Scientist: A phenylalanine sits where a strand meets a helix on our target, small ubiquitin-related modifier, and a nanobody is modeled against that spot.

The target sequence is: MSDEKNSKPGQEVKSEGSDHINLKVTGSDGSVVQFKIKRHTPLRKLMQAYCDRQGQSMSLIRFRFDGQAINENDTPNKLEMEDEDTIDVFTQQTGGRRS

The starting binder is: QGQLVESGGGLVQPGGSLRLSCADAGDTSGTYYTAWYRQAPGKERELVARIFRDGSTNYADFVKGRFTISRDNAKSTLYLQMNSLKPEDTAMYYCARVDMLDSDLYQYYWGQGTRVTVSA

The predicted pose of the binder on its target:
Amino acid sequence: MSDEKNSKPGQEVKSEGSDHINLKVTGSDGSVVQFKIKRHTPLRKLMQAYCDRQGQSMSLIRFRFDGQAINENDTPNKLEMEDEDTIDVFTQQTGGRRS
Amino acid sequence: QGQLVESGGGLVQPGGSLRLSCADAGDTSGTYYTAWYRQAPGKERELVARIFRDGSTNYADFVKGRFTISRDNAKSTLYLQMNSLKPEDTAMYYCARVDMLDSDLYQYYWGQGTRVTVSA
Repeated sequence: MSDEKNSKPGQEVKSEGSDHINLKVTGSDGSVVQFKIKRHTPLRKLMQAYCDRQGQSMSLIRFRFDGQAINENDTPNKLEMEDEDTIDVFTQQTGGRRS
Repeated sequence: QGQLVESGGGLVQPGGSLRLSCADAGDTSGTYYTAWYRQAPGKERELVARIFRDGSTNYADFVKGRFTISRDNAKSTLYLQMNSLKPEDTAMYYCARVDMLDSDLYQYYWGQGTRVTVSA
């Protein structure tokens, strides 16, 4: 299988879209923030960006995917995330959510 | 937070014009670009046009020549002038503020959308 099947022209288009995935981050206040991140990039970048933009402390925020905590060195690929997947954010005050 | 609000959508005849506005499009001096996207029923959301902080613009091939993106920095308002509208332009139109935090990571903020219907 060394005959170039892995380098089809369609990969350029897919690389543009498939090298990144869209993830939605749903906050406790009902907000949704979308990130586009490379599949091999540590999610700490996304988590830090979320906290910075929301004016919230990383120590007060918990990030989960499919009910599991996300560690800072996890990547979308390691967690088997797919395009348009959702990351849930919880603060110490997590009542009454709407999305 | 999440203050992008689109307006200006509506029902229009083919060949007609609409001007979309996006209020409170954020701090464009600190943002990588602002943009209009659209999503037709059953289709993926697609870029229509974007304007970078330096004022340069990109347009999707399907809308080049008919639409013009512009920005009023004093009002933090993004506009999309749509001329020569076609039924294929029927979609929900979204304003976006986009930061590039790294080549690996973009942050998108979306408005709620404004509906554009071009009836044949």

How do they meet?

Colleague: Everything here about binding is estimated from computed structures, with no experimental test. Numbering runs sequentially along each chain, not by an antibody scheme. The binder's CDR3 lies along the target strand, with D104, Y106 and Y108 making backbone hydrogen bonds to target K38, K36 and Q34, respectively. Binder L105 reaches between strand and helix beside that phenylalanine, target F35. Each variant builds on the best design so far, the parent sequence.

Scientist: What does D54G do? That CDR2 aspartate has no lasting contact with the target.

Colleague: It is computed to be unfavorable and is dropped. Glycine makes no lasting contact either. Binder Q107 gains a hydrogen bond to target R53, so the contacts don't explain the decline.

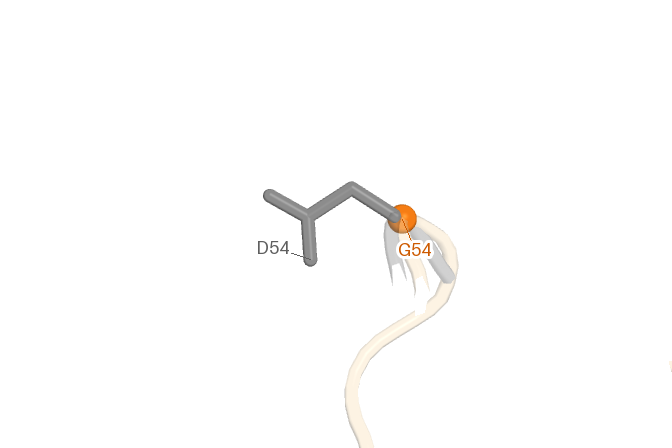
D54G, with no target residue near enough to draw; close-ups show the old side chain in gray, the new in orange and target residues in blue. Throughout, dashed lines are the polar contacts of just the one model drawn; the description keeps to bonds found in a majority of the models.

Scientist: And F52Y+D54G+S56R+Q107S? The three CDR2 residues don't engage the target, while Q107 rests against target V33, F35 and R53.

Colleague: This combination is computed to be favorable and becomes the parent sequence. The binder repositions, with S107 touching target F35 and hydrogen-bonding to target R53, and the CDR2 positions still unengaged. A small polar residue may suit that spot, but no single mutation can take the credit.

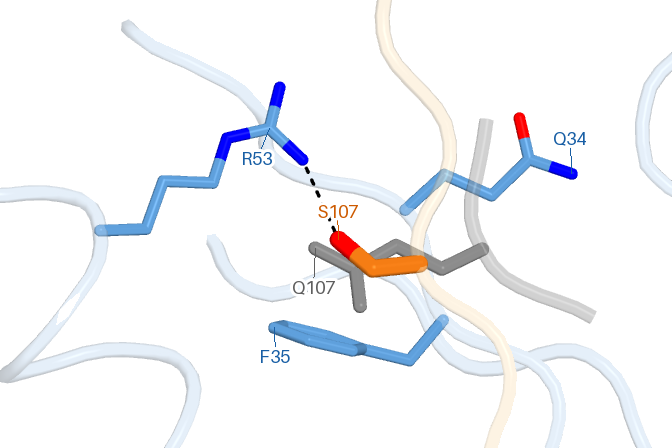
Q107S near target Q34, F35 and R53, with the old binder overlaid on the new pose.

Scientist: What if S107E puts a charge where that serine meets target F35 and R53?

Colleague: The effect is computed to be about neutral, so serine stays. Glutamate contacts both residues and forms a salt bridge with the arginine, but the pose moves and binder S103 loses a backbone hydrogen bond to target H20. Gains and losses may cancel.

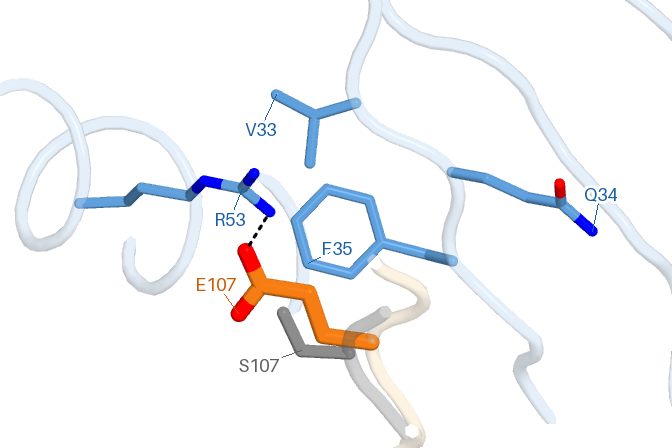
S107E beside target V33, Q34, F35 and R53.

Scientist: Consider Y33N+R50H+L101V+Y109W. Binder Y33 has no consistent partner, R50 grazes target N6, L101 brushes target F35 and A49, and Y109 lies against target R53.

Colleague: That variant is computed to be strongly unfavorable. No reliable binding arrangement emerges, so I can't describe new contacts or say which mutation is responsible.

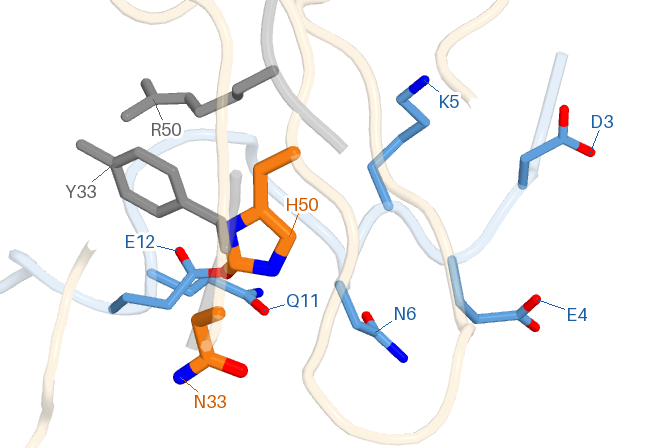
R50H and Y33N with target D3, E4, K5, N6, Q11 and E12.

Scientist: How about V98H+S103Q+Y106T+Y109E? V98 makes no regular contact, S103 bonds to target H20, Y106 lies against target H20 and K36, and Y109 meets target R53.

Colleague: Together they are computed to be highly unfavorable, leaving the binder's placement uncertain. Removing two aromatic rings from the interface is a plausible cause, though the mutations aren't separated.

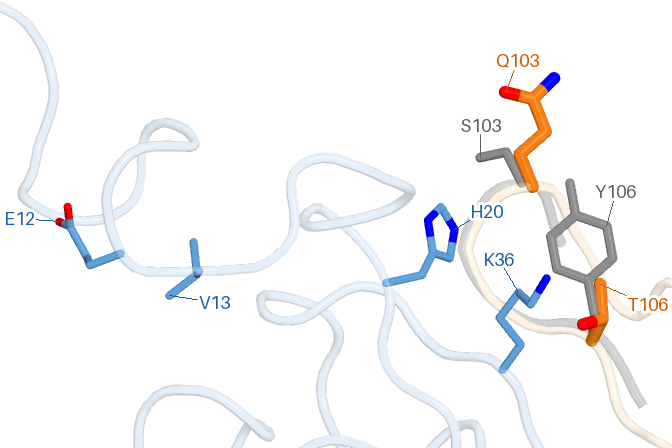
Y106T and S103Q with target E12, V13, H20 and K36.

Scientist: What about L101V+L105M+S107Q+Y108R? L101 skims the target, L105 nestles among target F35, I37, K45 and L46, S107 meets target F35 and R53, and Y108 contacts target Q34 and R53.

Colleague: The set is computed to be very unfavorable, with no dependable pose. It alters the hydrophobic center while adding positive charge near a basic surface, and either could contribute.

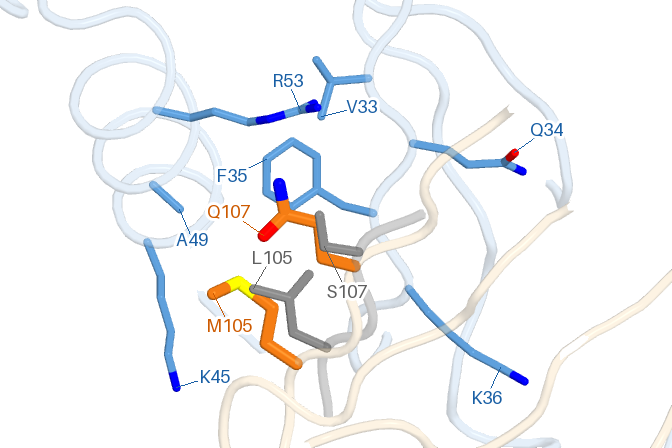
L105M and S107Q among target residues including F35, K45, A49 and R53.

Scientist: T34M changes a CDR1 threonine with no persistent target contact. What happens?

Colleague: It is computed to be favorable and joins the parent sequence. The methionine doesn't engage the target either, but the pose adjusts and binder Y108 now leans on target F35. The benefit may be indirect, perhaps through how the nanobody supports its loops.

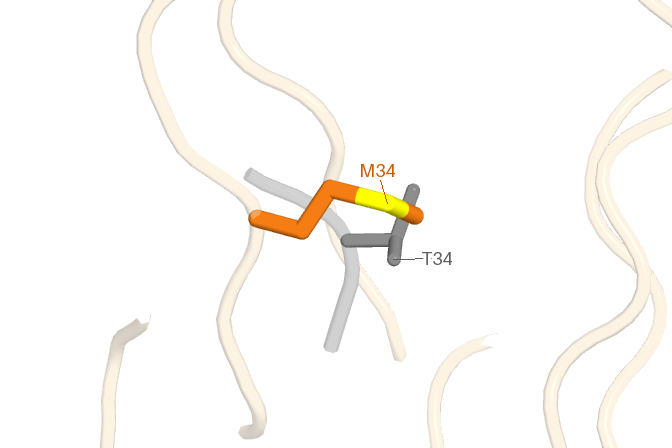
T34M, with no target residue close enough to show.

Scientist: And Y109Q, replacing the ring that lies against target R53?

Colleague: This one is computed to be strongly unfavorable. Glutamine hardly reaches the arginine. Binder S103 loses its bond to target H20 and Y108 leaves target F35, although binder L101, D102 and Y108 pick up other contacts. A broad aromatic face probably supports arginine's flat charged group better than a flexible amide does.

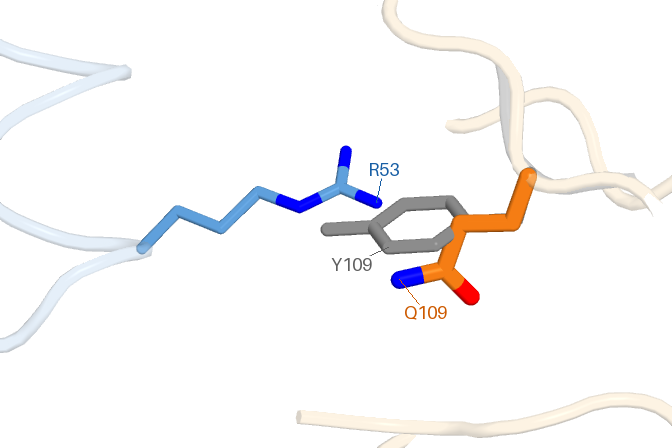
Y109Q beside target R53, with the old binder overlaid on the new pose.

Scientist: What does Y106P do? The tyrosine touches target H20 and K36 and pairs with the K36 backbone.

Colleague: Proline there is computed to be highly unfavorable, and no trustworthy pose results. It lacks the backbone NH used in strand pairing and restricts the chain's shape, so it likely disrupts the pairing as well as removing the ring.

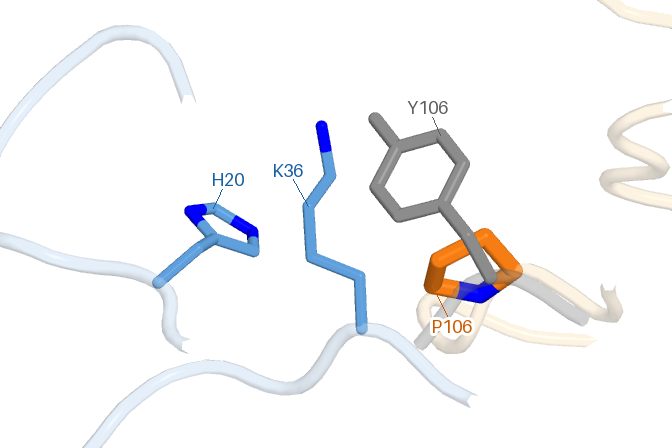
Y106P overlaid on the earlier pose, beside target H20 and K36.

Scientist: How does L105E fare, given the leucine's place among target F35, I37, K45 and L46?

Colleague: It is computed to be very unfavorable, and the binder has no well-defined placement. Even with target K45 nearby, the pocket is largely hydrophobic, and stripping water from a carboxylate to bury it there is probably too costly.

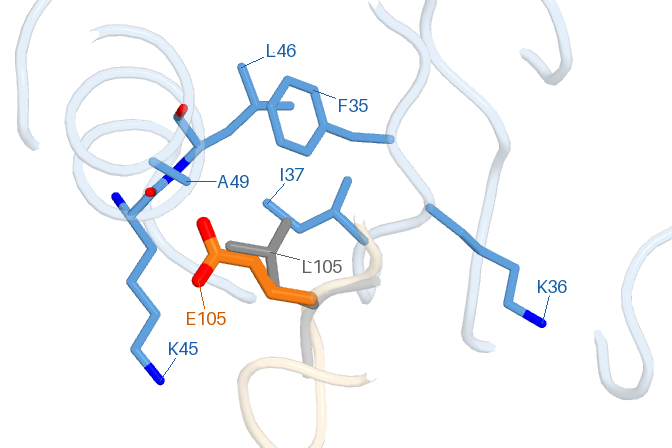
L105E overlaid on the earlier pose, among target residues including F35, I37, K45 and L46.

Scientist: And S103M, where the serine has that backbone hydrogen bond to target H20?

Colleague: The mutation is computed to be unfavorable. Methionine only brushes target H20 and K38. As the pose moves, binder D102 gains contact with target K45 and Y108 loses contact with target F35. The larger side chain may reposition the loop without finding useful packing of its own.

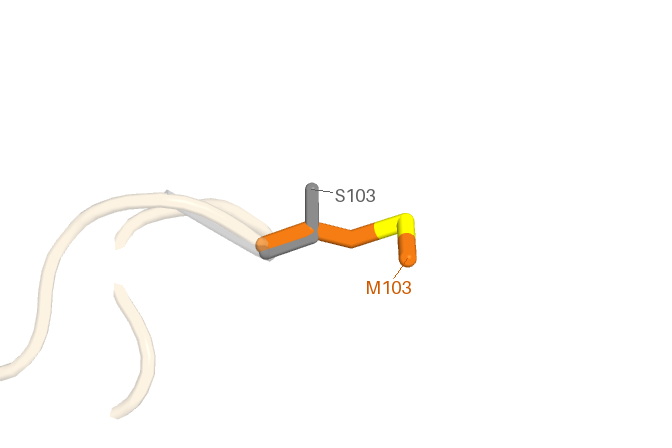
S103M, with no target residue near enough to appear.

Scientist: What about Y108R alone? Y108 now rests on target Q34 and F35, with backbone hydrogen bonds involving target Q34 and R53.

Colleague: Arginine is computed to be strongly unfavorable, with no credible arrangement of the complex. Losing the ring's packing likely matters, and nearby target K36 and R53 may repel the added charge.

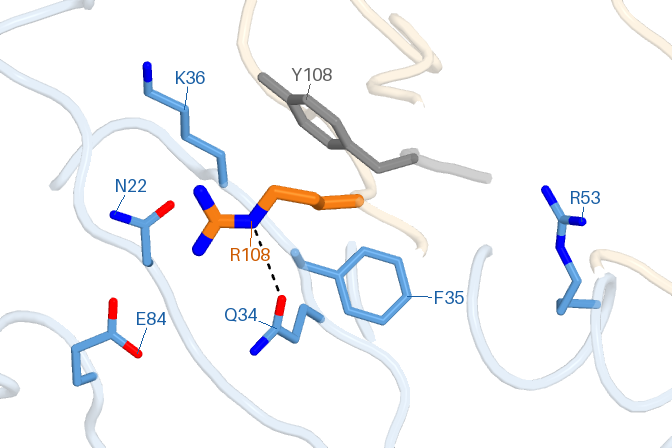
Y108R with target N22, Q34, F35, K36, R53 and E84.

Scientist: Take D104T. Besides pairing with the backbone of target K38, the aspartate forms salt bridges with target K38 and K45 and a hydrogen bond with target T41.

Colleague: It is computed to make little difference, and the parent sequence keeps aspartate. In a shifted pose, threonine preserves the backbone pairing, touches target K38 and T41, and hydrogen-bonds to target K45. This suggests that a short polar residue can serve here without a charge.

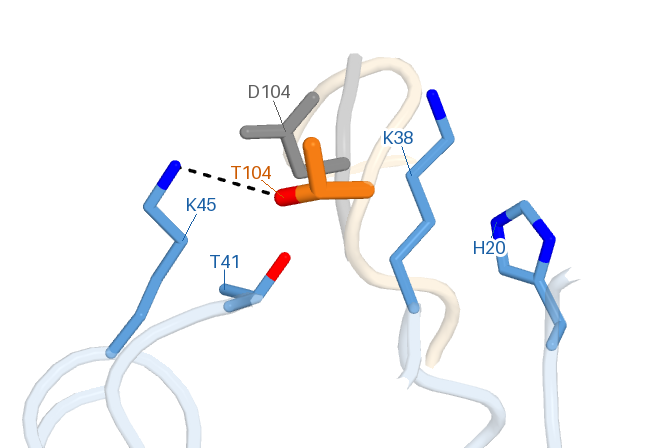
D104T near target H20, K38, T41 and K45, with the old binder overlaid on the new pose.

Scientist: What if L105Y puts a ring into the leucine's pocket of target F35, I37, K45 and L46?

Colleague: That is computed to be highly unfavorable, and the pose becomes unreliable. Tyrosine is bulkier and more rigid, with a polar tip. Taken with glutamate, it suggests that the pocket selects for both shape and hydrophobicity.

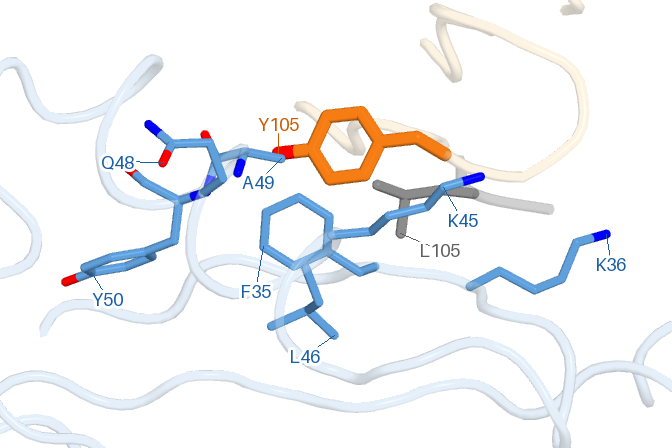
L105Y overlaid on the earlier pose, among target residues including F35, K45, L46 and A49.

Scientist: And Y108Q, exchanging the ring on target Q34 and F35 for a neutral amide?

Colleague: The exchange is computed to be very unfavorable. Glutamine keeps the pairing and packing with target Q34 but loses target F35 and R53. The binder shifts, and its S103 and S107 lose their hydrogen bonds, while V98 and L101 gain contacts. Since both neutral and positive replacements fare badly, the tyrosine itself seems important.

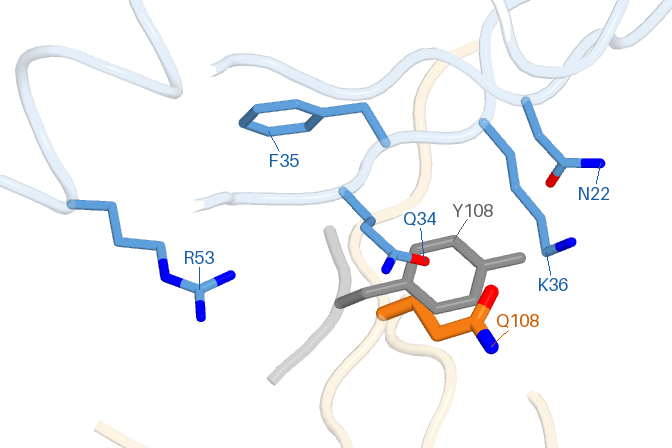
Y108Q with target N22, Q34, F35, K36 and R53.

Scientist: How does Y52F+Y106L+S107G+Y109F compare? Y52 has no stable contact, Y106 meets target H20 and K36, S107 meets target F35 and R53, and Y109 also touches that arginine.

Colleague: It is computed to be strongly unfavorable, with a placement too uncertain to give contacts. Losing the ring at 106 and adding a flexible glycine next door might loosen the paired strand, but the individual effects are unresolved.

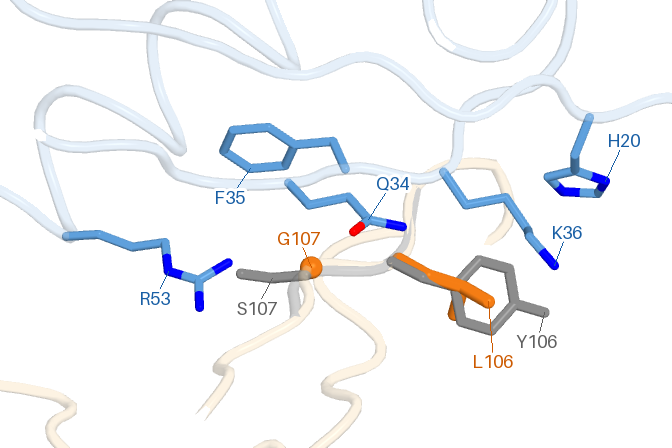
Y106L and S107G with target H20, Q34, F35, K36 and R53.

Scientist: What of Y33S+R53S+M100R+S107Q? The binder's Y33, R53 and M100 lack lasting contacts, while S107 meets F35 and R53 on the target.

Colleague: This variant is computed to be highly unfavorable. The first three positions remain unengaged, and Q107 keeps serine's contacts while adding target V33. In the altered pose, binder D99 gains a salt bridge to target R53 and L101 gains packing, but Y108 leaves target F35, and S103 and Y106 lose target H20. Those losses may outweigh the gains, though no one mutation can be blamed.

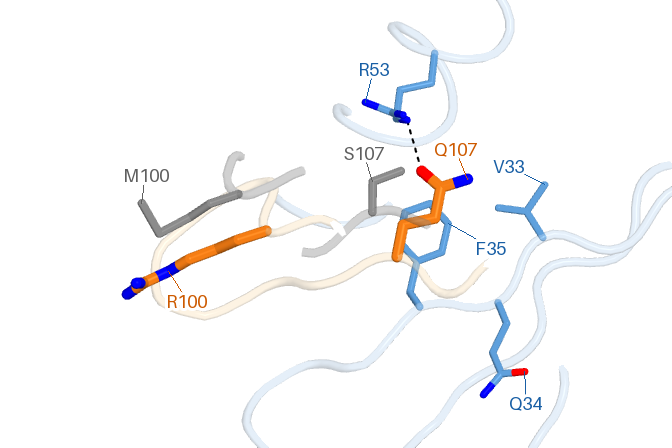
S107Q and M100R with target V33, Q34, F35 and R53.

Scientist: And D104E+L105I+Y108V+Y109S? These replace the aspartate by target K38, T41 and K45, the pocket leucine, and the tyrosines on target Q34, F35 and R53.

Colleague: The combination is computed to be very unfavorable. The pose shifts, and E104 holds target T41 and K45 but loses target K38, including the backbone pairing. I105 loses target K45, V108 misses target F35, and S109 scarcely reaches target R53. Binder Y33 gains a hydrogen bond to target E16, but the thinner contact along CDR3 probably dominates.

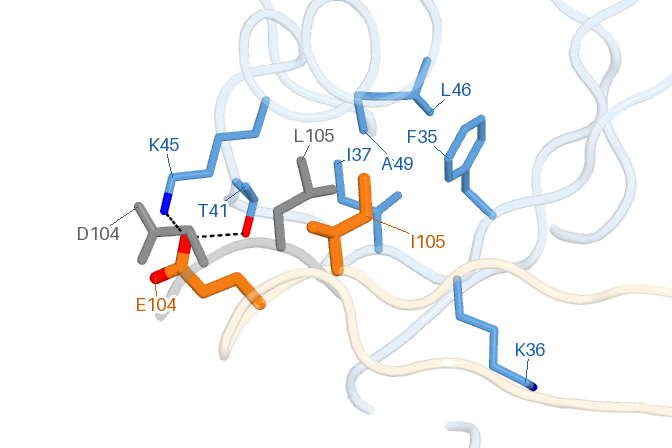
D104E and L105I among target residues including F35, I37, T41, K45 and L46.

Scientist: What does G30R do, at a CDR1 glycine with no regular target contact?

Colleague: It is computed to be favorable and is kept. Arginine has no regular contact either, so the interface offers no explanation. Binder S103 loses its bond to target H20, which suggests that this bond is dispensable.

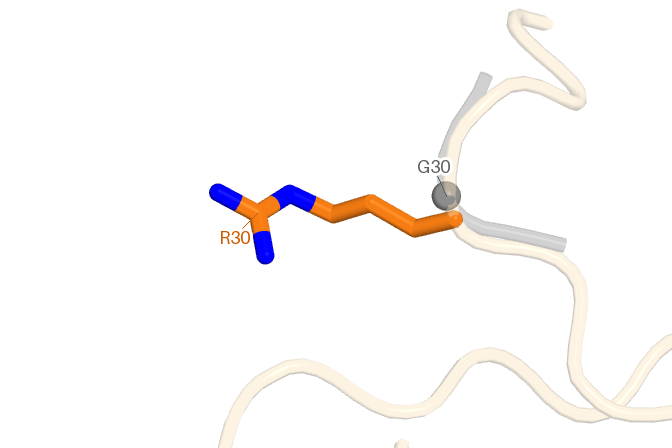
G30R, with no target residue within drawing range.

Scientist: Which design comes out best overall?

Colleague: The one carrying G30R+T34M+F52Y+D54G+S56R+Q107S. It is computed to be far more favorable than the start, with moderate confidence in the predicted interface.

Its sequence is: QGQLVESGGGLVQPGGSLRLSCADAGDTSRTYYMAWYRQAPGKERELVARIYRGGRTNYADFVKGRFTISRDNAKSTLYLQMNSLKPEDTAMYYCARVDMLDSDLYSYYWGQGTRVTVSA

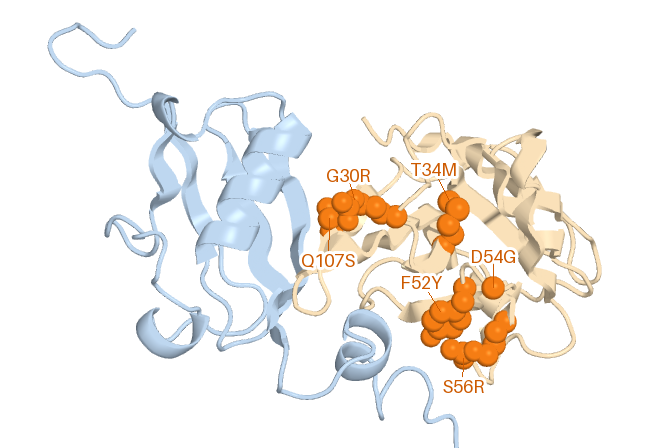
The whole final complex, with the target in pale blue, the binder in pale orange and side chains that differ from the start as orange spheres.

Scientist: So what does this target want from a binder?

Colleague: The predictions favor a CDR3 that pairs with the target strand through binder positions 104, 106 and 108 and places leucine 105 in the pocket beside target F35. They favor tyrosine at 108 against target Q34 and F35, and at 109 against target R53. Tyrosine also seems to suit 106, against target H20 and K36, although no variant isolates its ring.

Polar positions allow more choice: aspartate or threonine at 104, and serine or glutamate at 107, with no clear predicted benefit from salt bridges at either. At the edges of the final model, binder D102 pairs with target K45 and W110 hydrogen-bonds to target Q34. Away from the interface, the predictions favor binder M34 and R30, possibly through indirect effects.

They argue against proline in the paired strand, a charge or bulky polar ring at 105, methionine at 103, and trading the rings at 108 or 109 for flexible polar side chains.